Scientist: A tryptophan sits in a loop at this site on the target, a polysaccharide deacetylase family protein from Bacteroidota. The binder is a 67-residue minibinder with two helices and a tail.

The target sequence is MRLFRPFPFPELLYPEALFRISESAKELCLTFDDGPHPESTPGILSILEAHKVKAAFFCTGRDAEKFPELTRLLISKGHVIGNHGYEHLNGWKIKNQDYFENASRADEYTSSILFRPPYGRIRRSQYNVMKNKYRIIFWDLMPYDFDEKLGGQRAFNMLKTKIRPGSIIVLHDKVNTTCLSFLDAFINYALENGYAFVINPLSNKK

The starting binder is MSPEEKKIKADGMAEIEKDVELILKRGIAYILRAIAEGKSEAEVMSLVAQAHNYAAEMLDPDYNPDF

Predicted starting complex, target first:
Amino acid sequence: MRLFRPFPFPELLYPEALFRISESAKELCLTFDDGPHPESTPGILSILEAHKVKAAFFCTGRDAEKFPELTRLLISKGHVIGNHGYEHLNGWKIKNQDYFENASRADEYTSSILFRPPYGRIRRSQYNVMKNKYRIIFWDLMPYDFDEKLGGQRAFNMLKTKIRPGSIIVLHDKVNTTCLSFLDAFINYALENGYAFVINPLSNKK
Amino acid sequence: MSPEEKKIKADGMAEIEKDVELILKRGIAYILRAIAEGKSEAEVMSLVAQAHNYAAEMLDPDYNPDF
Repeated sequence: MRLFRPFPFPELLYPEALFRISESAKELCLTFDDGPHPESTPGILSILEAHKVKAAFFCTGRDAEKFPELTRLLISKGHVIGNHGYEHLNGWKIKNQDYFENASRADEYTSSILFRPPYGRIRRSQYNVMKNKYRIIFWDLMPYDFDEKLGGQRAFNMLKTKIRPGSIIVLHDKVNTTCLSFLDAFINYALENGYAFVINPLSNKK
Repeated sequence: MSPEEKKIKADGMAEIEKDVELILKRGIAYILRAIAEGKSEAEVMSLVAQAHNYAAEMLDPDYNPDF
């Protein structure tokens, strides 16, 4: 069974982490993991610019190092960069010191206080250290836009039925993402249904 | 397996087991409150399935989903 929404169970372990922004208004936070990549980042950026939507990009340090011009372009267009580790490591399988060093190595290329655990996987002993340096950002809704078997249509339909005031949505900025097939239509749907896309809750401010 | 590798694996699994225990304790309390608040049977069963799947995934740390 796909877990489209992690609430409430990961929140029981990580009380200071952010899963959902304020529920007081129909606001959405759009985020992208695993970038930047020449095959996906320009197309995503083009759609966002057409709608005047700002988003957060949780980049791996490896890809930010390889494509620094793309991270600079995202910043110049008003998007936020987050730290997704240097390599996409599974925190449940590696020792804590290696996890901390991987996040720290990515800082050189992401320069961000925002951290999203790769796979959403972090042990509590890692979390208790990382939260002192980073704002740890999870999500409210993940439509699995990297799953070609699911396909873009099913991912889109699930977003339409499950978004709610304050949803942080995670999509994937990577080769073979299905989000390019539905992102434009999804933004239109959300706007037509009275949602606004905001980025301030994921800024480097407080 | 070296003594260092055994310790890393044992420490990691012991911590995961504590995290699973915490999820189950707090998750059961959350589900019982949902029942008391009149959530539907379908909603309650969805919460039970989610708790089970999350705990099972944590107890198999080598499981690597397709993301």

Colleague: That tryptophan is the target's W92, which meets both binder helices. Every structure and outcome here comes from prediction, and none is measured. Each step is compared with the parent, meaning the best design so far.

Scientist: Are R26Y, Y30E, M58L and F67V together expected to increase the binder's affinity?

Colleague: No, a large decrease is expected, so the start remains the parent. There, the binder's R26 hydrogen-bonds to the backbone of target L12, Y30 lies against target F7 and P8, and M58 rests on W92, while F67 has no steady partner. The variant cannot be placed reliably. Putting charged glutamate beside nonpolar residues may hurt, but no single change can be blamed.

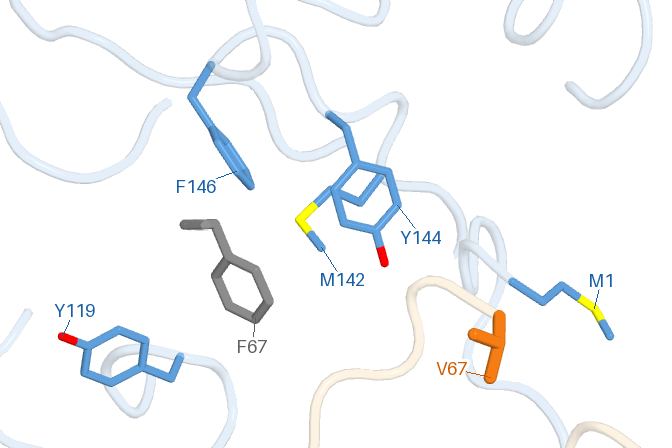
F67V, with the variant overlaid on the parent's pose, showing the old side chain in gray, the new in orange, and target residues including Y119, M142 and F146 in blue. Only one of the repeated predictions is pictured each time, with dashes for its possible hydrogen bonds; some don't hold up in repeat predictions, and the text doesn't count them.

Scientist: Explain what A51Y does to binding.

Colleague: It impairs predicted binding and is dropped. The binder's A51, on the second helix, touches target F9. With tyrosine there is no dependable pose, so I can only infer that its large, rigid ring fits that space poorly.

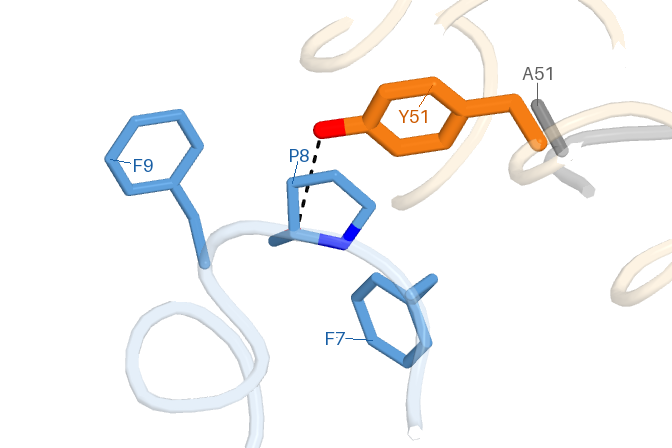
A51Y beside target F7, P8 and F9.

Scientist: Does G12I reduce the binder's affinity?

Colleague: No, predicted affinity rises greatly, and this becomes the parent. Glycine at this first-helix position only grazes target R123. Isoleucine packs against both R123 and I94 of the target, and the binder's M58 gains contact with target L13. The branched nonpolar side chain probably fills a gap, and replacing flexible glycine may also steady the helix.

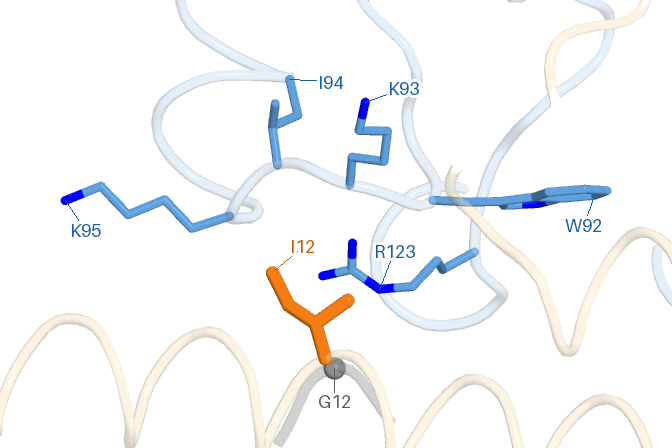
G12I with target W92, K93, I94, K95 and R123.

Scientist: Is L22F expected to increase affinity?

Colleague: No, it is expected to stay about the same, so leucine remains. Either side chain reaches from the first helix to target L13 and R124. The binder's Y54 gains contact with L13 and W92, but its E15 and R26 lose hydrogen bonds to the target's backbone, so gains and losses may cancel.

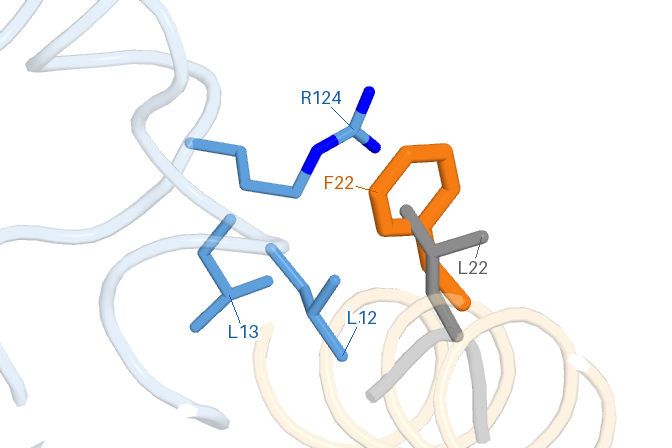
L22F near target L12, L13 and R124.

Scientist: What does a step combining I8L, G27E, Y30K and N64W do to binding?

Colleague: It severely impairs modelled binding, and none of it is kept. In the parent, I8 touches target K95, G27 is just within reach of target F9 and L12, Y30 covers target F7 and P8, and the tail's N64 brushes target R121. The variant has no trustworthy pose. New charges at 27 and 30 would face a nonpolar patch, a plausible cause that this step cannot isolate.

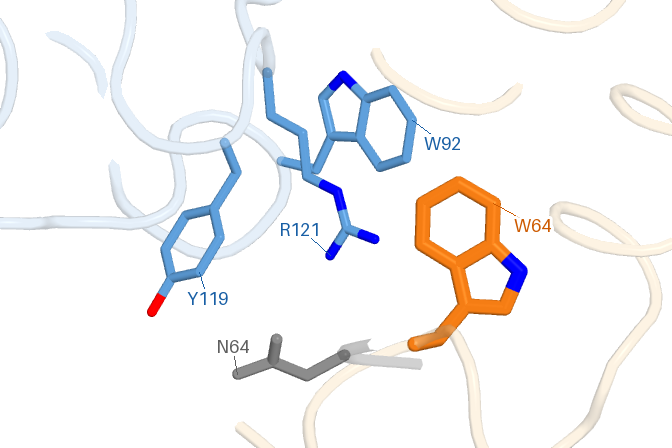
N64W, with the variant overlaid on the parent's pose, near target W92, Y119 and R121.

Scientist: Does E15D reduce affinity?

Colleague: No, computed affinity increases, and D15 joins I12 in the parent. On the first helix, aspartate keeps glutamate's salt bridge to target R123 and hydrogen bond to target S125, though the bond to the S125 backbone goes. Elsewhere, the binder's Y54 gains W92 and its P65 gains target Y119, while losses include the salt bridge from its D62 to target K93. The shorter acid may hold the same partners with less flexibility to give up, but the contacts alone don't settle it.

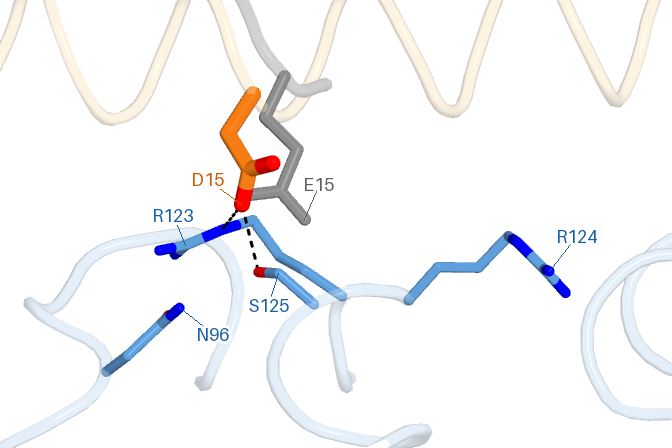
E15D with target N96, R123, R124 and S125.

Scientist: Is M58Y expected to strengthen binding?

Colleague: No, weaker binding is expected, and methionine stays. Tyrosine on the second helix keeps the contact with W92, adds target L13, and hydrogen-bonds to the target's Y14, W92 and I122 backbone. However, the binder's I16 loses its hold on W92 and R123. The ring may displace packing worth more than the new bonds.

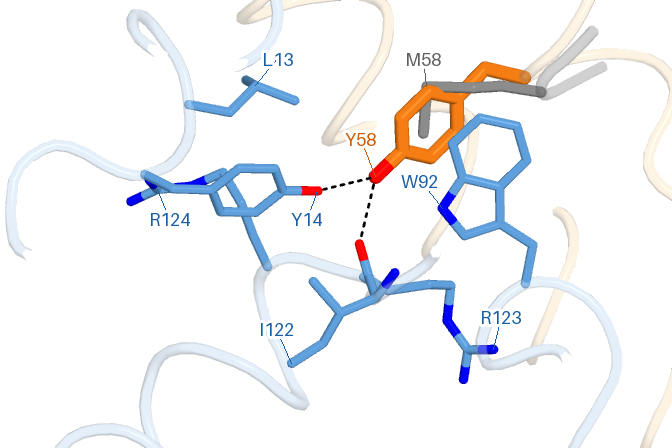
M58Y among target L13, Y14, W92, I122 and R123.

Scientist: Explain what M13K, A51L, N64D and D66P do together.

Colleague: They enhance predicted binding, and all pass into the parent. In the tail, D64 keeps asparagine's hydrogen bond to target N90 and adds a salt bridge to target K93 and contact with Y119. P66 still touches target F146 but gives up aspartate's salt bridge to target R2. L51 meets F9 as alanine did, and position 13 has no steady contact either way. Pairing an acid with K93 is an appealing explanation, but the credit belongs to the group.

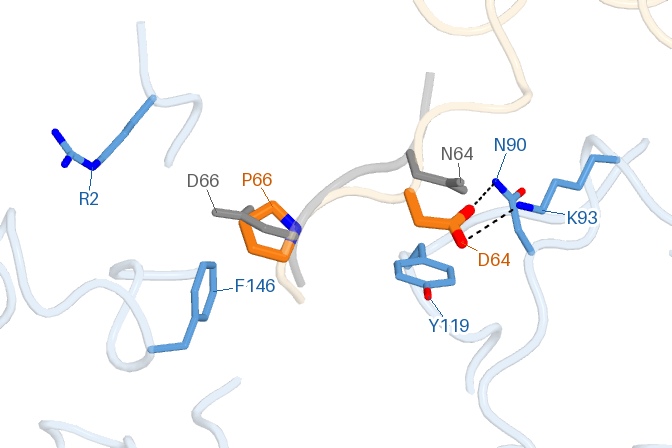
N64D and D66P with target R2, N90, K93, Y119 and F146.

Scientist: Do D15E, L22F, Y30N and L47P reduce affinity?

Colleague: Yes, modelled affinity falls, so the parent stands. E15 keeps aspartate's partners, and F22 trades target L13 for L12. Binder positions 30 and 47 both keep target F9 but lose P8. The binder's I23 also comes away from F9 and L12, although its Q50 gains contacts nearby. Thinner cover on this nonpolar patch, a proline within the second helix and the return to glutamate could all contribute.

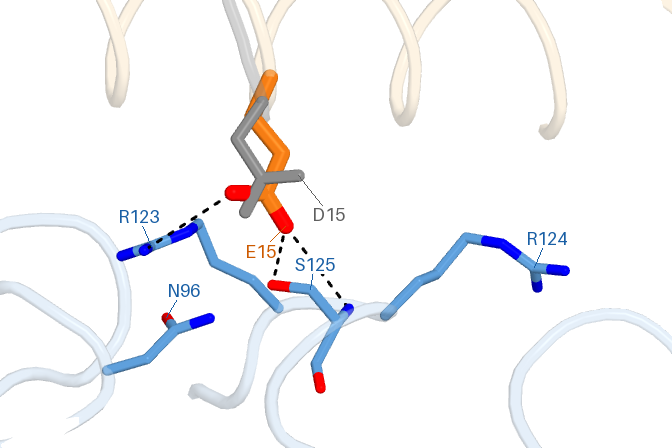
D15E with target N96, R123, R124 and S125.

Scientist: Are I8E, I23L, P61E and D64N expected to raise affinity?

Colleague: No, little difference is expected, and they are not adopted. E8 still touches target K95, while L23 keeps target F9 and L13 but loses L12. Position 61 leaves W92, and its backbone bonds to target K93 instead of N90 and R121. N64 keeps N90 but loses Y119 and the K93 salt bridge, which cautions against treating that bridge as essential.

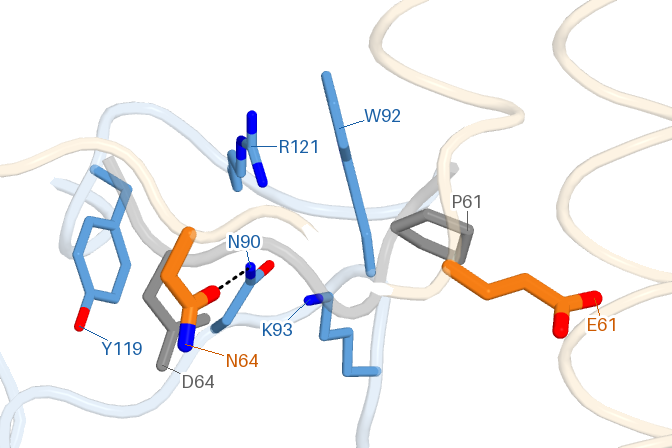
D64N and P61E with target N90, W92, K93, Y119 and R121.

Scientist: What does E57T do to binding?

Colleague: It leaves predicted binding essentially unchanged, and the parent keeps E57. Both residues lean on W92 from the second helix, which suggests that this contact needs no negative charge.

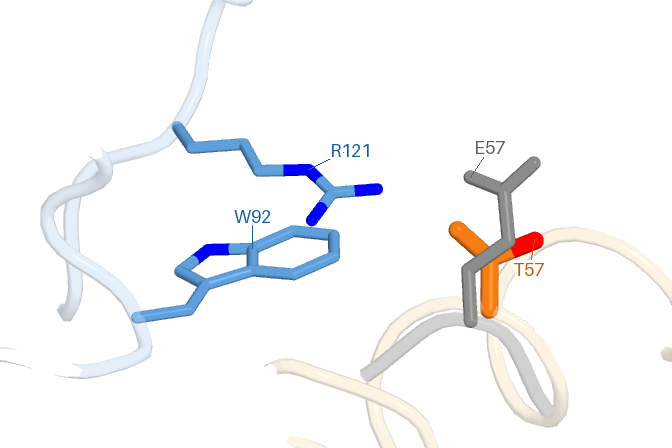
E57T beside target W92 and R121.

Scientist: Does P61Q lower affinity?

Colleague: No, computed affinity seems steady, and proline stays. Glutamine preserves the tail's contact with W92 and its backbone hydrogen bond to target N90, losing the one to R121. The proline ring itself appears dispensable.

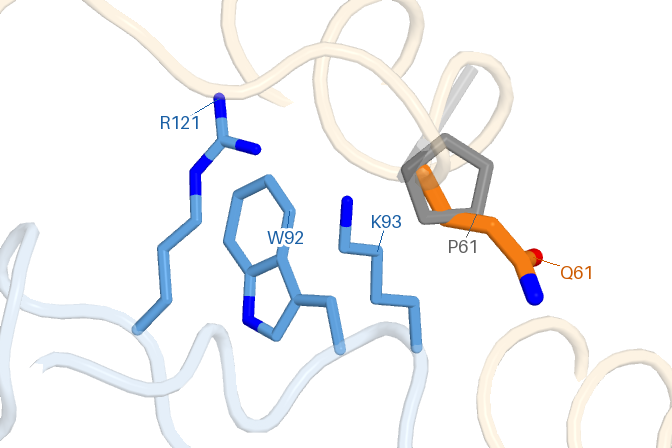
P61Q near target W92, K93 and R121.

Scientist: Is Y63L expected to increase affinity?

Colleague: No, it is expected to be much the same, so Y63 remains. This tail tyrosine bonds to target R121 through its backbone, whereas leucine hardly reaches R121. Neither the ring nor that bond seems to contribute much.

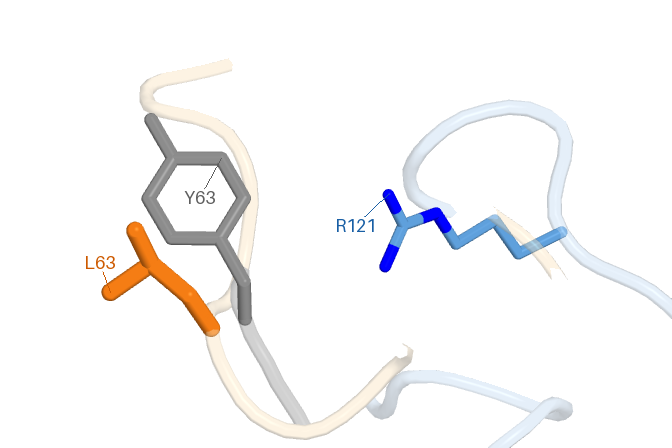
Y63L beside target R121.

Scientist: Explain what I8K, Q50L, P61M and P65W do to binding.

Colleague: They impair modelled binding and are set aside. K8 still touches target K95, though it brings like charges together, and L50 keeps target F9 but loses L3. In the tail, M61 loses proline's backbone bonds and only skims W92, while W65 gives up packing against target Y119 and R121. The binder's D62, D64 and P66 lose contacts too. A loosened tail is a reasonable inference, though the changes can't be separated.

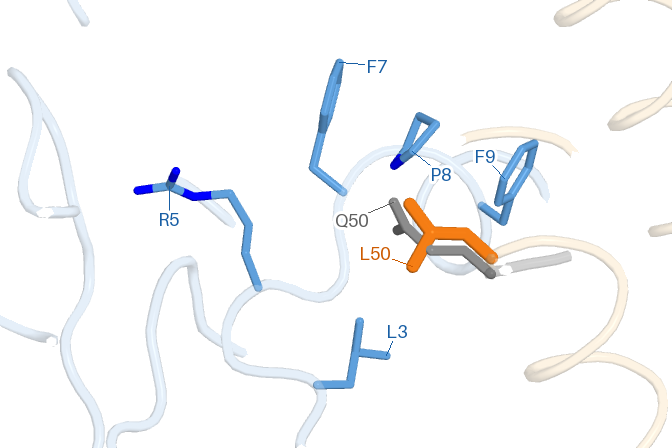
Q50L with target L3, R5, F7, P8 and F9.

Scientist: Does Y54R reduce affinity?

Colleague: No, predicted affinity holds roughly level, and the parent is unchanged. From the second helix, tyrosine touches target F9, P10, L13 and W92, while arginine keeps only P10 and W92. The contacts don't explain why that loss costs so little.

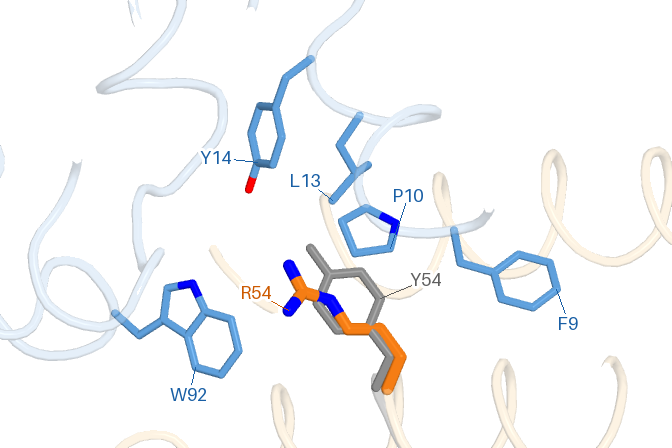
Y54R among target F9, P10, L13, Y14 and W92.

Scientist: Which design comes out best overall?

Colleague: The one carrying G12I, M13K, E15D, A51L, N64D and D66P. It is predicted to bind far better than the start, and its interface is modelled with confidence.

Its sequence is MSPEEKKIKADIKADIEKDVELILKRGIAYILRAIAEGKSEAEVMSLVAQLHNYAAEMLDPDYDPPF

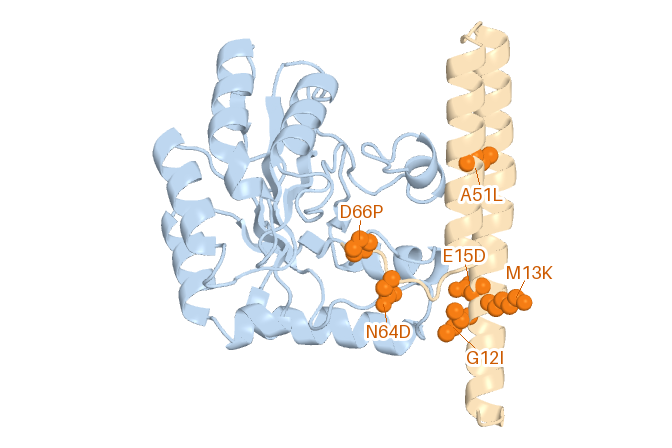
The whole final complex, with the target in pale blue, the binder in pale orange, and side chains that differ from the start as orange spheres.

Scientist: So what does this target want from a binder?

Colleague: The predictions favor nonpolar cover in two areas. The target's patch from P8 to L13 is met by the binder's L22, I23, Y30, L47, L51 and Y54. Around target W92, I94 and R123 sit the binder's I12, I16 and M58, and isoleucine in place of glycine at 12 gives the clearest single gain.

For polar contacts, they favor a short acid at binder position 15, facing target R123 and S125. They also appear to favor a close-lying tail, with hydrogen bonds to target N90 and K93 and with the binder's P65, P66 and F67 over target Y119 and F146. Binder positions 22, 54, 57, 61 and 63 each tolerate the single change tried there.

The predictions argue against tyrosine at 51 or 58. Less certainly, because those changes come in groups, they argue against charges at 27 and 30, proline at 47 and a bulky ring at 65.